# A nanobody against the RCK C-terminal domain of NT01EI_3867

An arginine projected from a strand of the target, offering a partner both a positive charge and a long side chain to lie against. The target was the RCK C-terminal domain of the putative transport protein NT01EI_3867 from Edwardsiella ictaluri, and the binder was a 123-residue nanobody.

Target sequence: RDFDSRNGHSHELLQTMNIMVRNPNLSGLSIQEVPILNSDTIVCSRLKRGDFLMVPLPTTQIESGDLLHLVGQKQELENARLVIGE

Starting nanobody: QLQLQESGPGLVKPSETLSLTCTVSGGPVLIPGYYWGWIRQPPGKGLEWIGDIDHSGITLYNPSLENRVTISVDTSKNQFSLKLSSVTAADTAVYYCARHRDIEEETSSPIVRGQGTLVTVSS

The predicted pose of the binder on its target:
């Protein structure tokens, strides 16, 4: 398959996903320290912690129970859910 | 079916303001539970969230851009817009407008976005 089919159709459909942080190994790490959150195919636009909503910075530390709003390609978001939420 | 389409100049000179409009058809802008915004991808770089506006008119911007960005809505034309001031070559990117689900619970939902429009910042 050529490069265009990967760019424009099944693999480049952007999606959003709200993922709760359940992986205890990630608690206390900053966003820049979590590789899946720093891929060029995912952006985290919001973090909700309890009742507080914030725009995360690369240095923002994540904690178990945080809800992350991610935008990216479907496969990469599914991979992020496996790493972050499990 | 809801459709979003970006429009605006594809070439902008350094130090000027990049201005894009997203026209929404098939449904109204400013629906509760959603926010409307802009994402960009510089050539060979990762996705970057720019900012969005909710149904109440409240904006939230990427802190790295917030000094230069304005997002607004024109409900009479069913459009929302991006203005990014004082552009440099670093602002060259494909710009996408999109509708996002509000962050209240874990969800998985399709993003609704335009096809994207390349804006080149060059003399």
């Amino acid at each position: 398959r050529d490069f265009d089919s990967r760019n424009g159709h099944s693999h480049e459909l952007l999606q959003t996903m709200n993922i709760m942080v359940r992986n205890p190994n990630l608690s206390g790490l900053s966003i820049q320290e979590v590789p899946i959150l720093n891929s060029d195919t995912i952006v985290c636009s919001r973090l909700k912690r309890g009742d507080f909503l914030m725009v995360p910075l690369p240095t923002t530390q994540i904690e178990s129970g945080d809800l992350l709003h991610l935008v990216g390609q479907k496969q990469e978001l599914e991979n992020a859910r496996l790493v972050i939420g499990e | 079916q809801l459709q979003l389409q970006e429009s605006g100049p594809g070439l902008v000179k350094p130090s000027e303001t990049l201005s894009l409009t997203c026209t929404v058809s098939g449904g109204p802008v400013l629906i509760p539970g959603y926010y409307w915004g802009w994402i960009r991808q510089p050539p060979g770089k990762g996705l970057e969230w720019i900012g969005d506006i909710d149904h109440s008119g409240i904006t939230l911007y990427n802190p790295s851009l917030e000094n230069r960005v304005t997002i607004s809505v024109d409900t009479s034309k069913n459009q929302f817009s991006l203005k990014l001031s004082s552009v440099t070559a670093a602002d060259t990117a494909v710009y996408y407008c999109a509708r996002h689900r509000d962050i209240e619970e874990e969800t998985s939902s399709p993003i609704v976005r335009g096809q994207g429009t390349l804006v080149t910042v060059s003399s």

All structures and outcomes here were computed from models of the interface, not measured. Numbering runs sequentially along each chain and follows no antibody scheme.

That arginine, target Arg46, formed a salt bridge with binder Asp52. Nearby, the nanobody's CDR3 loop ran alongside the target strand from Leu14 to Asn18.

## 1. Tyr61 to Leu

The first candidate changed Tyr61 to Leu in CDR2, which was predicted to impair binding. Either side chain only grazed target Val55. However, binder Trp49 and Leu60 both lost contact with that valine, so the tyrosine may have braced its neighbours. The starting design was retained.

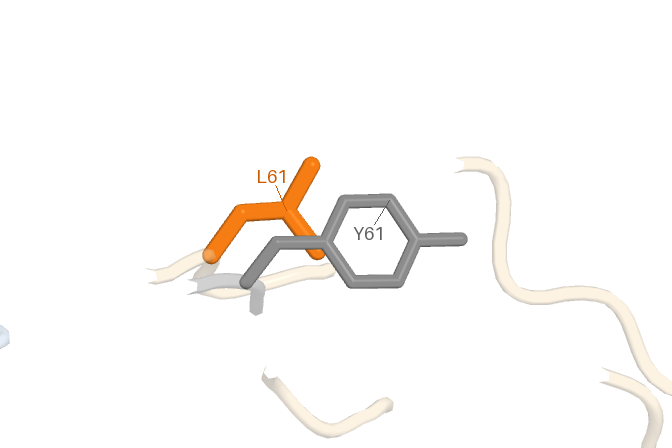
Tyr61 to Leu, with the old side chain gray and the new one orange; target residues, blue in other close-ups, were too distant to draw. Dashes in these pictures mark polar contacts in a single prediction; the text follows the consensus of the predictions, so the two can differ.

## 2. Ser108 to Asn

Changing Ser108 to Asn in CDR3 lowered predicted affinity. Serine had skimmed target Gln15, Thr16 and Met17, whereas asparagine rested against Met17 and hydrogen-bonded to target Glu78. Meanwhile binder Trp49 lost target Val43, and binder His100 lost target Thr16. These losses may have outweighed the local gain, and the edit was dropped.

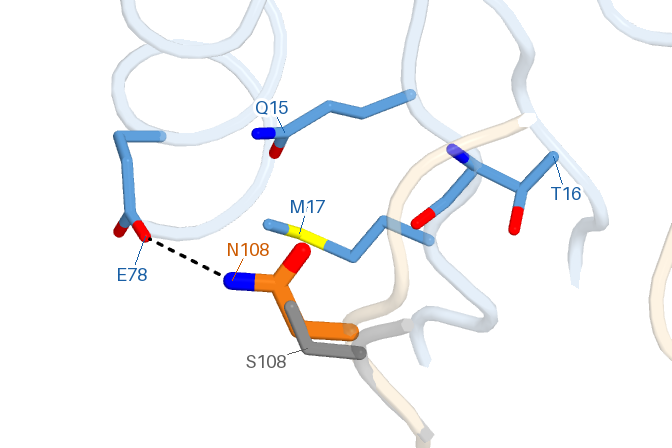
Ser108 to Asn, beside target Gln15, Thr16, Met17 and Glu78.

## 3. Glu104 to Asp and Ile111 to Val

Binding was computed for Glu104 to Asp with Ile111 to Val, a CDR3 pair that neither helped nor hurt appreciably. The shorter aspartate gave up the salt bridge to target Lys48, while valine preserved isoleucine's contacts along target Leu14, Gln15 and Thr16. The bridge seemed dispensable, unless the valine offset its loss. Neither edit was kept.

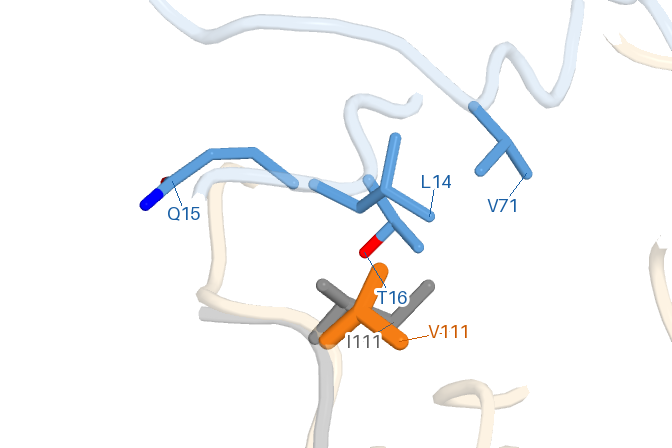
Ile111 to Val, beside target Leu14, Gln15, Thr16 and Val71.

## 4. His100 to Phe

For His100 to Phe in CDR3, predicted binding held about steady. Histidine had lain against target Thr16 and Val71, and phenylalanine lay against His69 and Val71. Elsewhere, binder Ile103 gained a backbone hydrogen bond to target Lys48, and binder Asp102 lost one to target Asn18. The exchange was apparently even, and the starting design stayed.

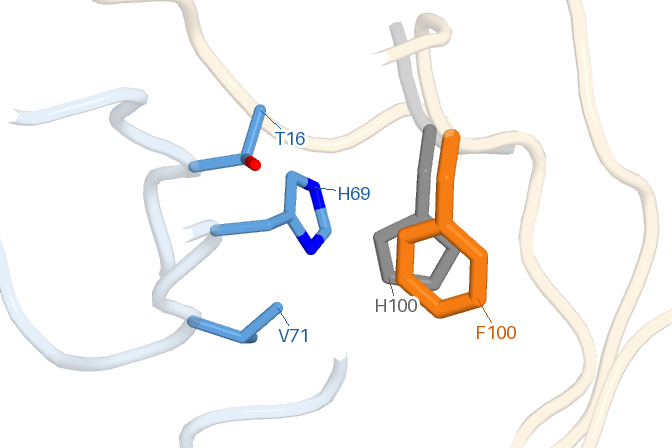
His100 to Phe, with target Thr16, His69 and Val71.

## 5. Ser108 to Gly

The edit modelled here was Ser108 to Gly, and it appeared to weaken binding. Serine had touched the target strand only lightly, and the variant could not be placed reliably on the target, so contacts offered no explanation. The edit was discarded.

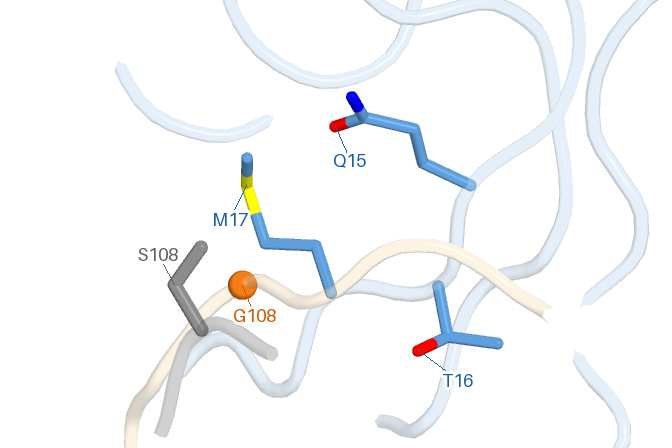
Ser108 to Gly, near target Gln15, Thr16 and Met17.

## 6. Ile111 to Thr

Changing Ile111 to Thr left expected affinity essentially unchanged. The smaller, more polar threonine merely brushed target Thr16, giving up isoleucine's packing and its backbone hydrogen bond with target Leu14. New contacts, including binder Ile39 against target Leu14, may have compensated. The edit was not adopted.

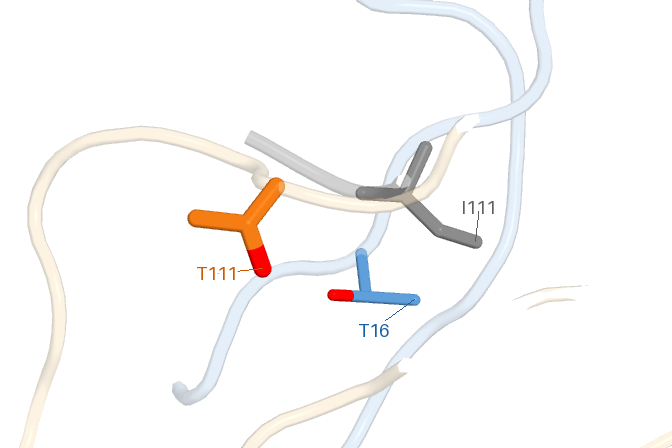
Ile111 to Thr near target Thr16, with the old binder overlaid on the new pose.

## 7. Glu106 to Leu

Glu106 to Leu, in CDR3, was evaluated next and hurt predicted binding. Glutamate had formed a salt bridge with target Arg22 and had both touched target Met20 and hydrogen-bonded to its backbone. Leucine made only a backbone hydrogen bond with target Asn18. Losing the charge pair was a plausible cause, and glutamate stayed.

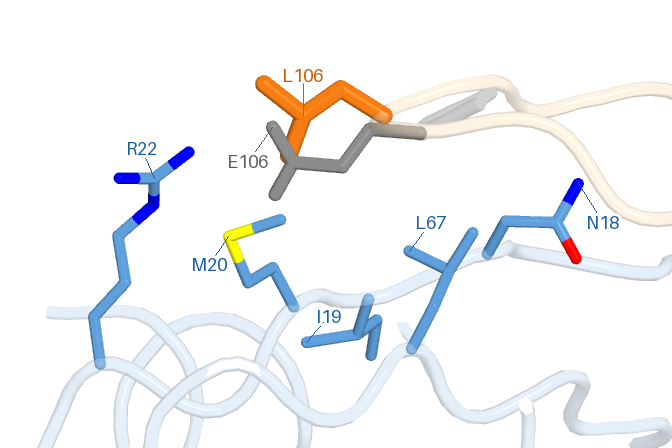
Glu106 to Leu, among target Asn18, Ile19, Met20, Arg22 and Leu67.

## 8. Ser108 to Gly and Ser109 to Gly

For Ser108 to Gly with Ser109 to Gly, modelled binding was about level. Binder position 108 remained peripheral, while Gly109 lost serine's side-chain hydrogen bond to target Thr16 but kept the backbone pairing. The contacts did not explain why Gly108 was tolerated here but not alone. The starting design remained the best design so far.

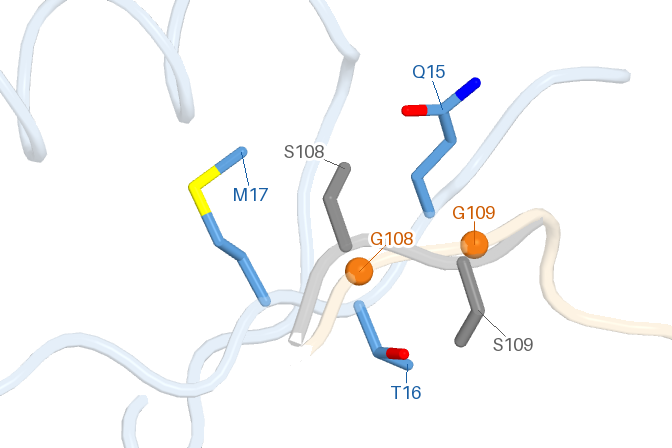
Ser108 to Gly and Ser109 to Gly, along target Gln15, Thr16 and Met17.

## 9. Asp102 to Thr and Ile111 to Val

This candidate combined Asp102 to Thr with Ile111 to Val, and the pair was predicted to enhance binding. Thr102 retained the backbone hydrogen bond to target Asn18. Val111 kept its hold on target Leu14 and Gln15 but no longer reached Thr16. Binder Arg101 now lay against that threonine and made a backbone hydrogen bond to target His69, suggesting that CDR3 had settled more favorably. Neither edit was tested alone, so the credit belonged to the pair, and this became the best design so far.

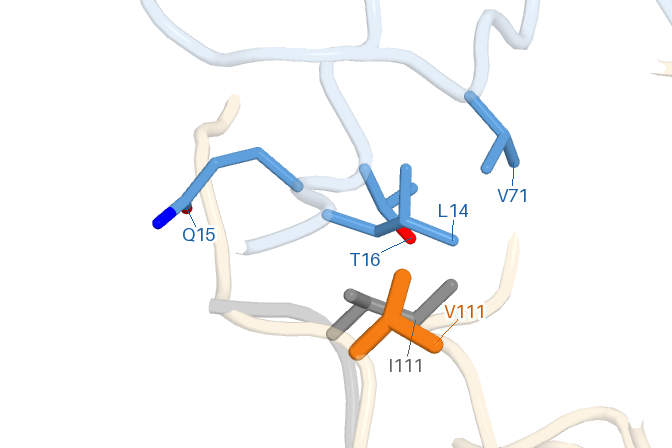
Ile111 to Val, with target Leu14, Gln15, Thr16 and Val71.

## 10. His100 to Phe

Made alongside Thr102 and Val111, His100 to Phe raised predicted affinity. Here histidine had touched and hydrogen-bonded to target His69, whereas phenylalanine met target Val71, a suitable partner for a nonpolar ring. Since the same edit had been neutral in candidate 4, its value apparently depended on the surrounding loop. It was carried forward.

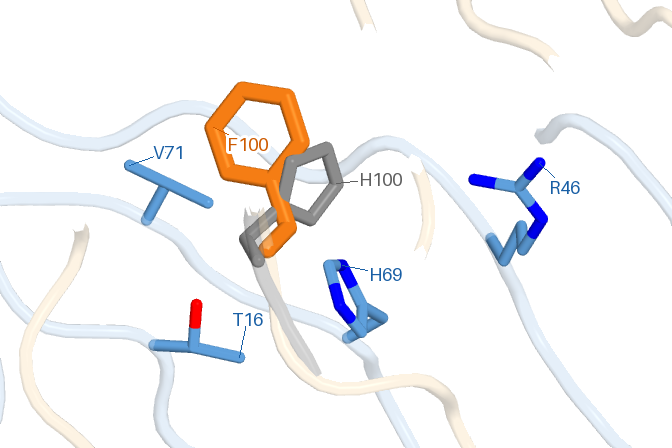
His100 to Phe, among target Thr16, Arg46, His69 and Val71.

## 11. Val111 to Leu

Binding was computed for Val111 to Leu, which probably hurt it. Leucine kept valine's contacts and also reached target Thr16 and Val71. However, binder Tyr35 lost its hydrogen bond to target Arg46 and its contact with target His69, so the extra bulk may have shifted the wider interface. Valine was retained.

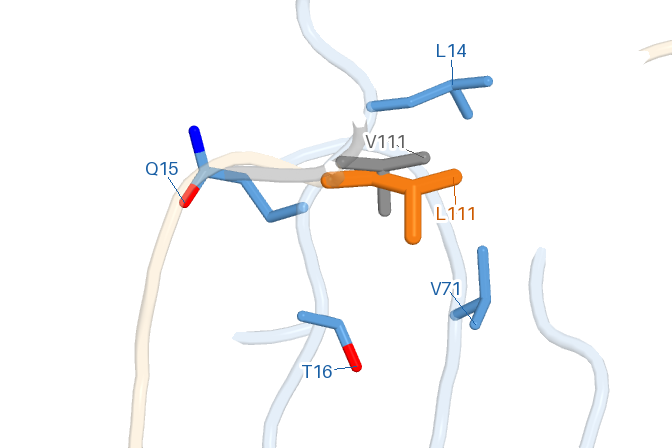
Val111 to Leu, beside target Leu14, Gln15, Thr16 and Val71.

## 12. Leu60 to Phe and Glu104 to Asp

For Leu60 to Phe in CDR2 with Glu104 to Asp, predicted binding was lower. Phenylalanine added target Leu53 to leucine's contacts with Arg46 and Val55, but binder Tyr35 lost its hold on target Arg46 and His69. Either acid at binder position 104 only skimmed the target. Crowding around the arginine was one possible cause, although the edits were not separated. Both were dropped.

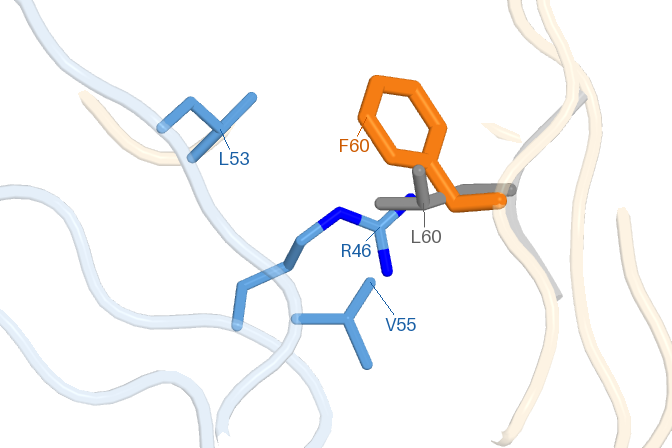
Leu60 to Phe, with target Arg46, Leu53 and Val55.

## 13. Ile103 to Gln

Ile103 to Gln was modelled in CDR3 and appeared to impair binding severely. Isoleucine had nestled among target Asn18, Arg46, Lys48, Leu67, Leu68 and His69, while glutamine found no lasting contact. Even charged residues offer nonpolar stretches of side chain, and this pocket likely suited a branched hydrocarbon far better than an amide. Isoleucine stayed.

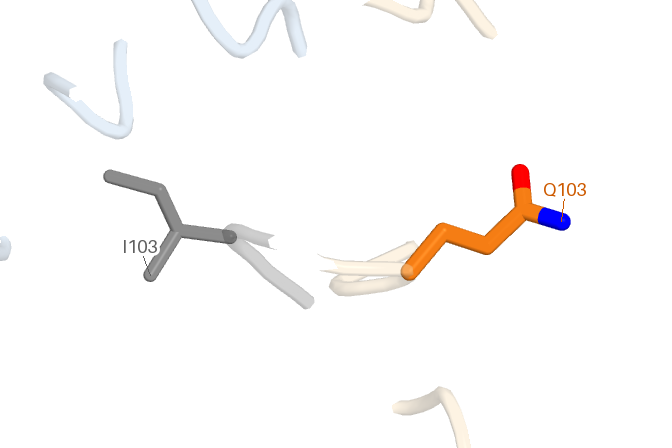
Ile103 to Gln, with the old binder overlaid on the new pose and no target residue near enough to draw.

## 14. Ile31 to Ser

Changing Ile31 to Ser in CDR1 raised computed affinity. Neither residue touched the target consistently. Binder Glu104 regained its salt bridge with target Lys48, but the contacts did not show how the edit led to this, so the benefit was presumably indirect. The edit was kept.

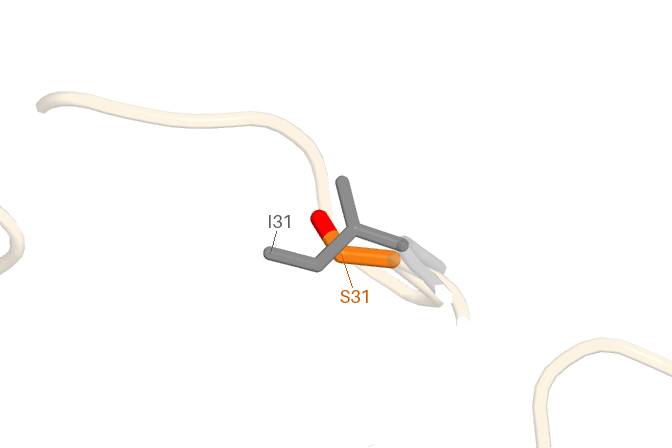
Ile31 to Ser, with no target residue near enough to draw.

## The resulting design

Candidate 14 was the best overall, carrying Ile31 to Ser, His100 to Phe, Asp102 to Thr and Ile111 to Val. Its interface was modelled with confidence, and its predicted binding was far better than that of the starting design.

Final nanobody: QLQLQESGPGLVKPSETLSLTCTVSGGPVLSPGYYWGWIRQPPGKGLEWIGDIDHSGITLYNPSLENRVTISVDTSKNQFSLKLSSVTAADTAVYYCARFRTIEEETSSPVVRGQGTLVTVSS

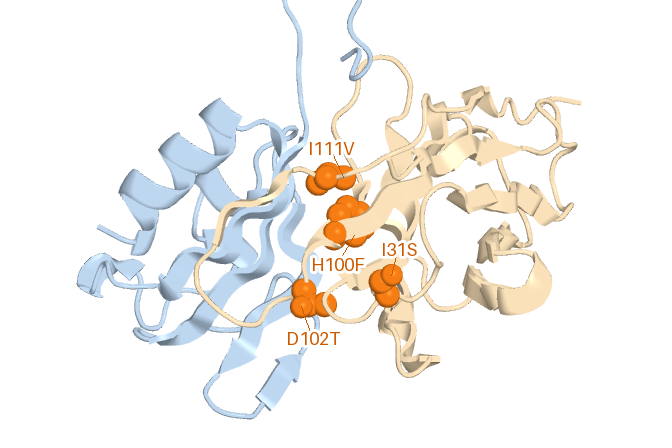
The final complex, with the target pale blue, the binder pale orange and the side chains that differ from the start as orange spheres.

## What this target wanted from a binder

The predictions favored a branched nonpolar side chain at binder position 103, in the pocket beside target Arg46, and an acid at binder position 106, facing target Arg22. Around Arg46, the best model retained binder Tyr35, Asp52 and Leu60, while binder Trp49 covered target Val43 and Val55. Of these binder residues, only Leu60 was ever varied.

Along the target strand, binder positions 107, 109 and 111 paired through their backbones. The models favored Thr102 together with a compact Val111 and, in that setting, phenylalanine at position 100 against target Val71. Away from the interface, they preferred serine to isoleucine at binder position 31.

The predictions argued against glutamine at binder position 103, leucine at 61 or 106, asparagine or a lone glycine at 108, Phe60 combined with Asp104, and probably leucine at 111. Several larger side chains gained local contacts while others were lost elsewhere, so added bulk had to be judged across the whole interface.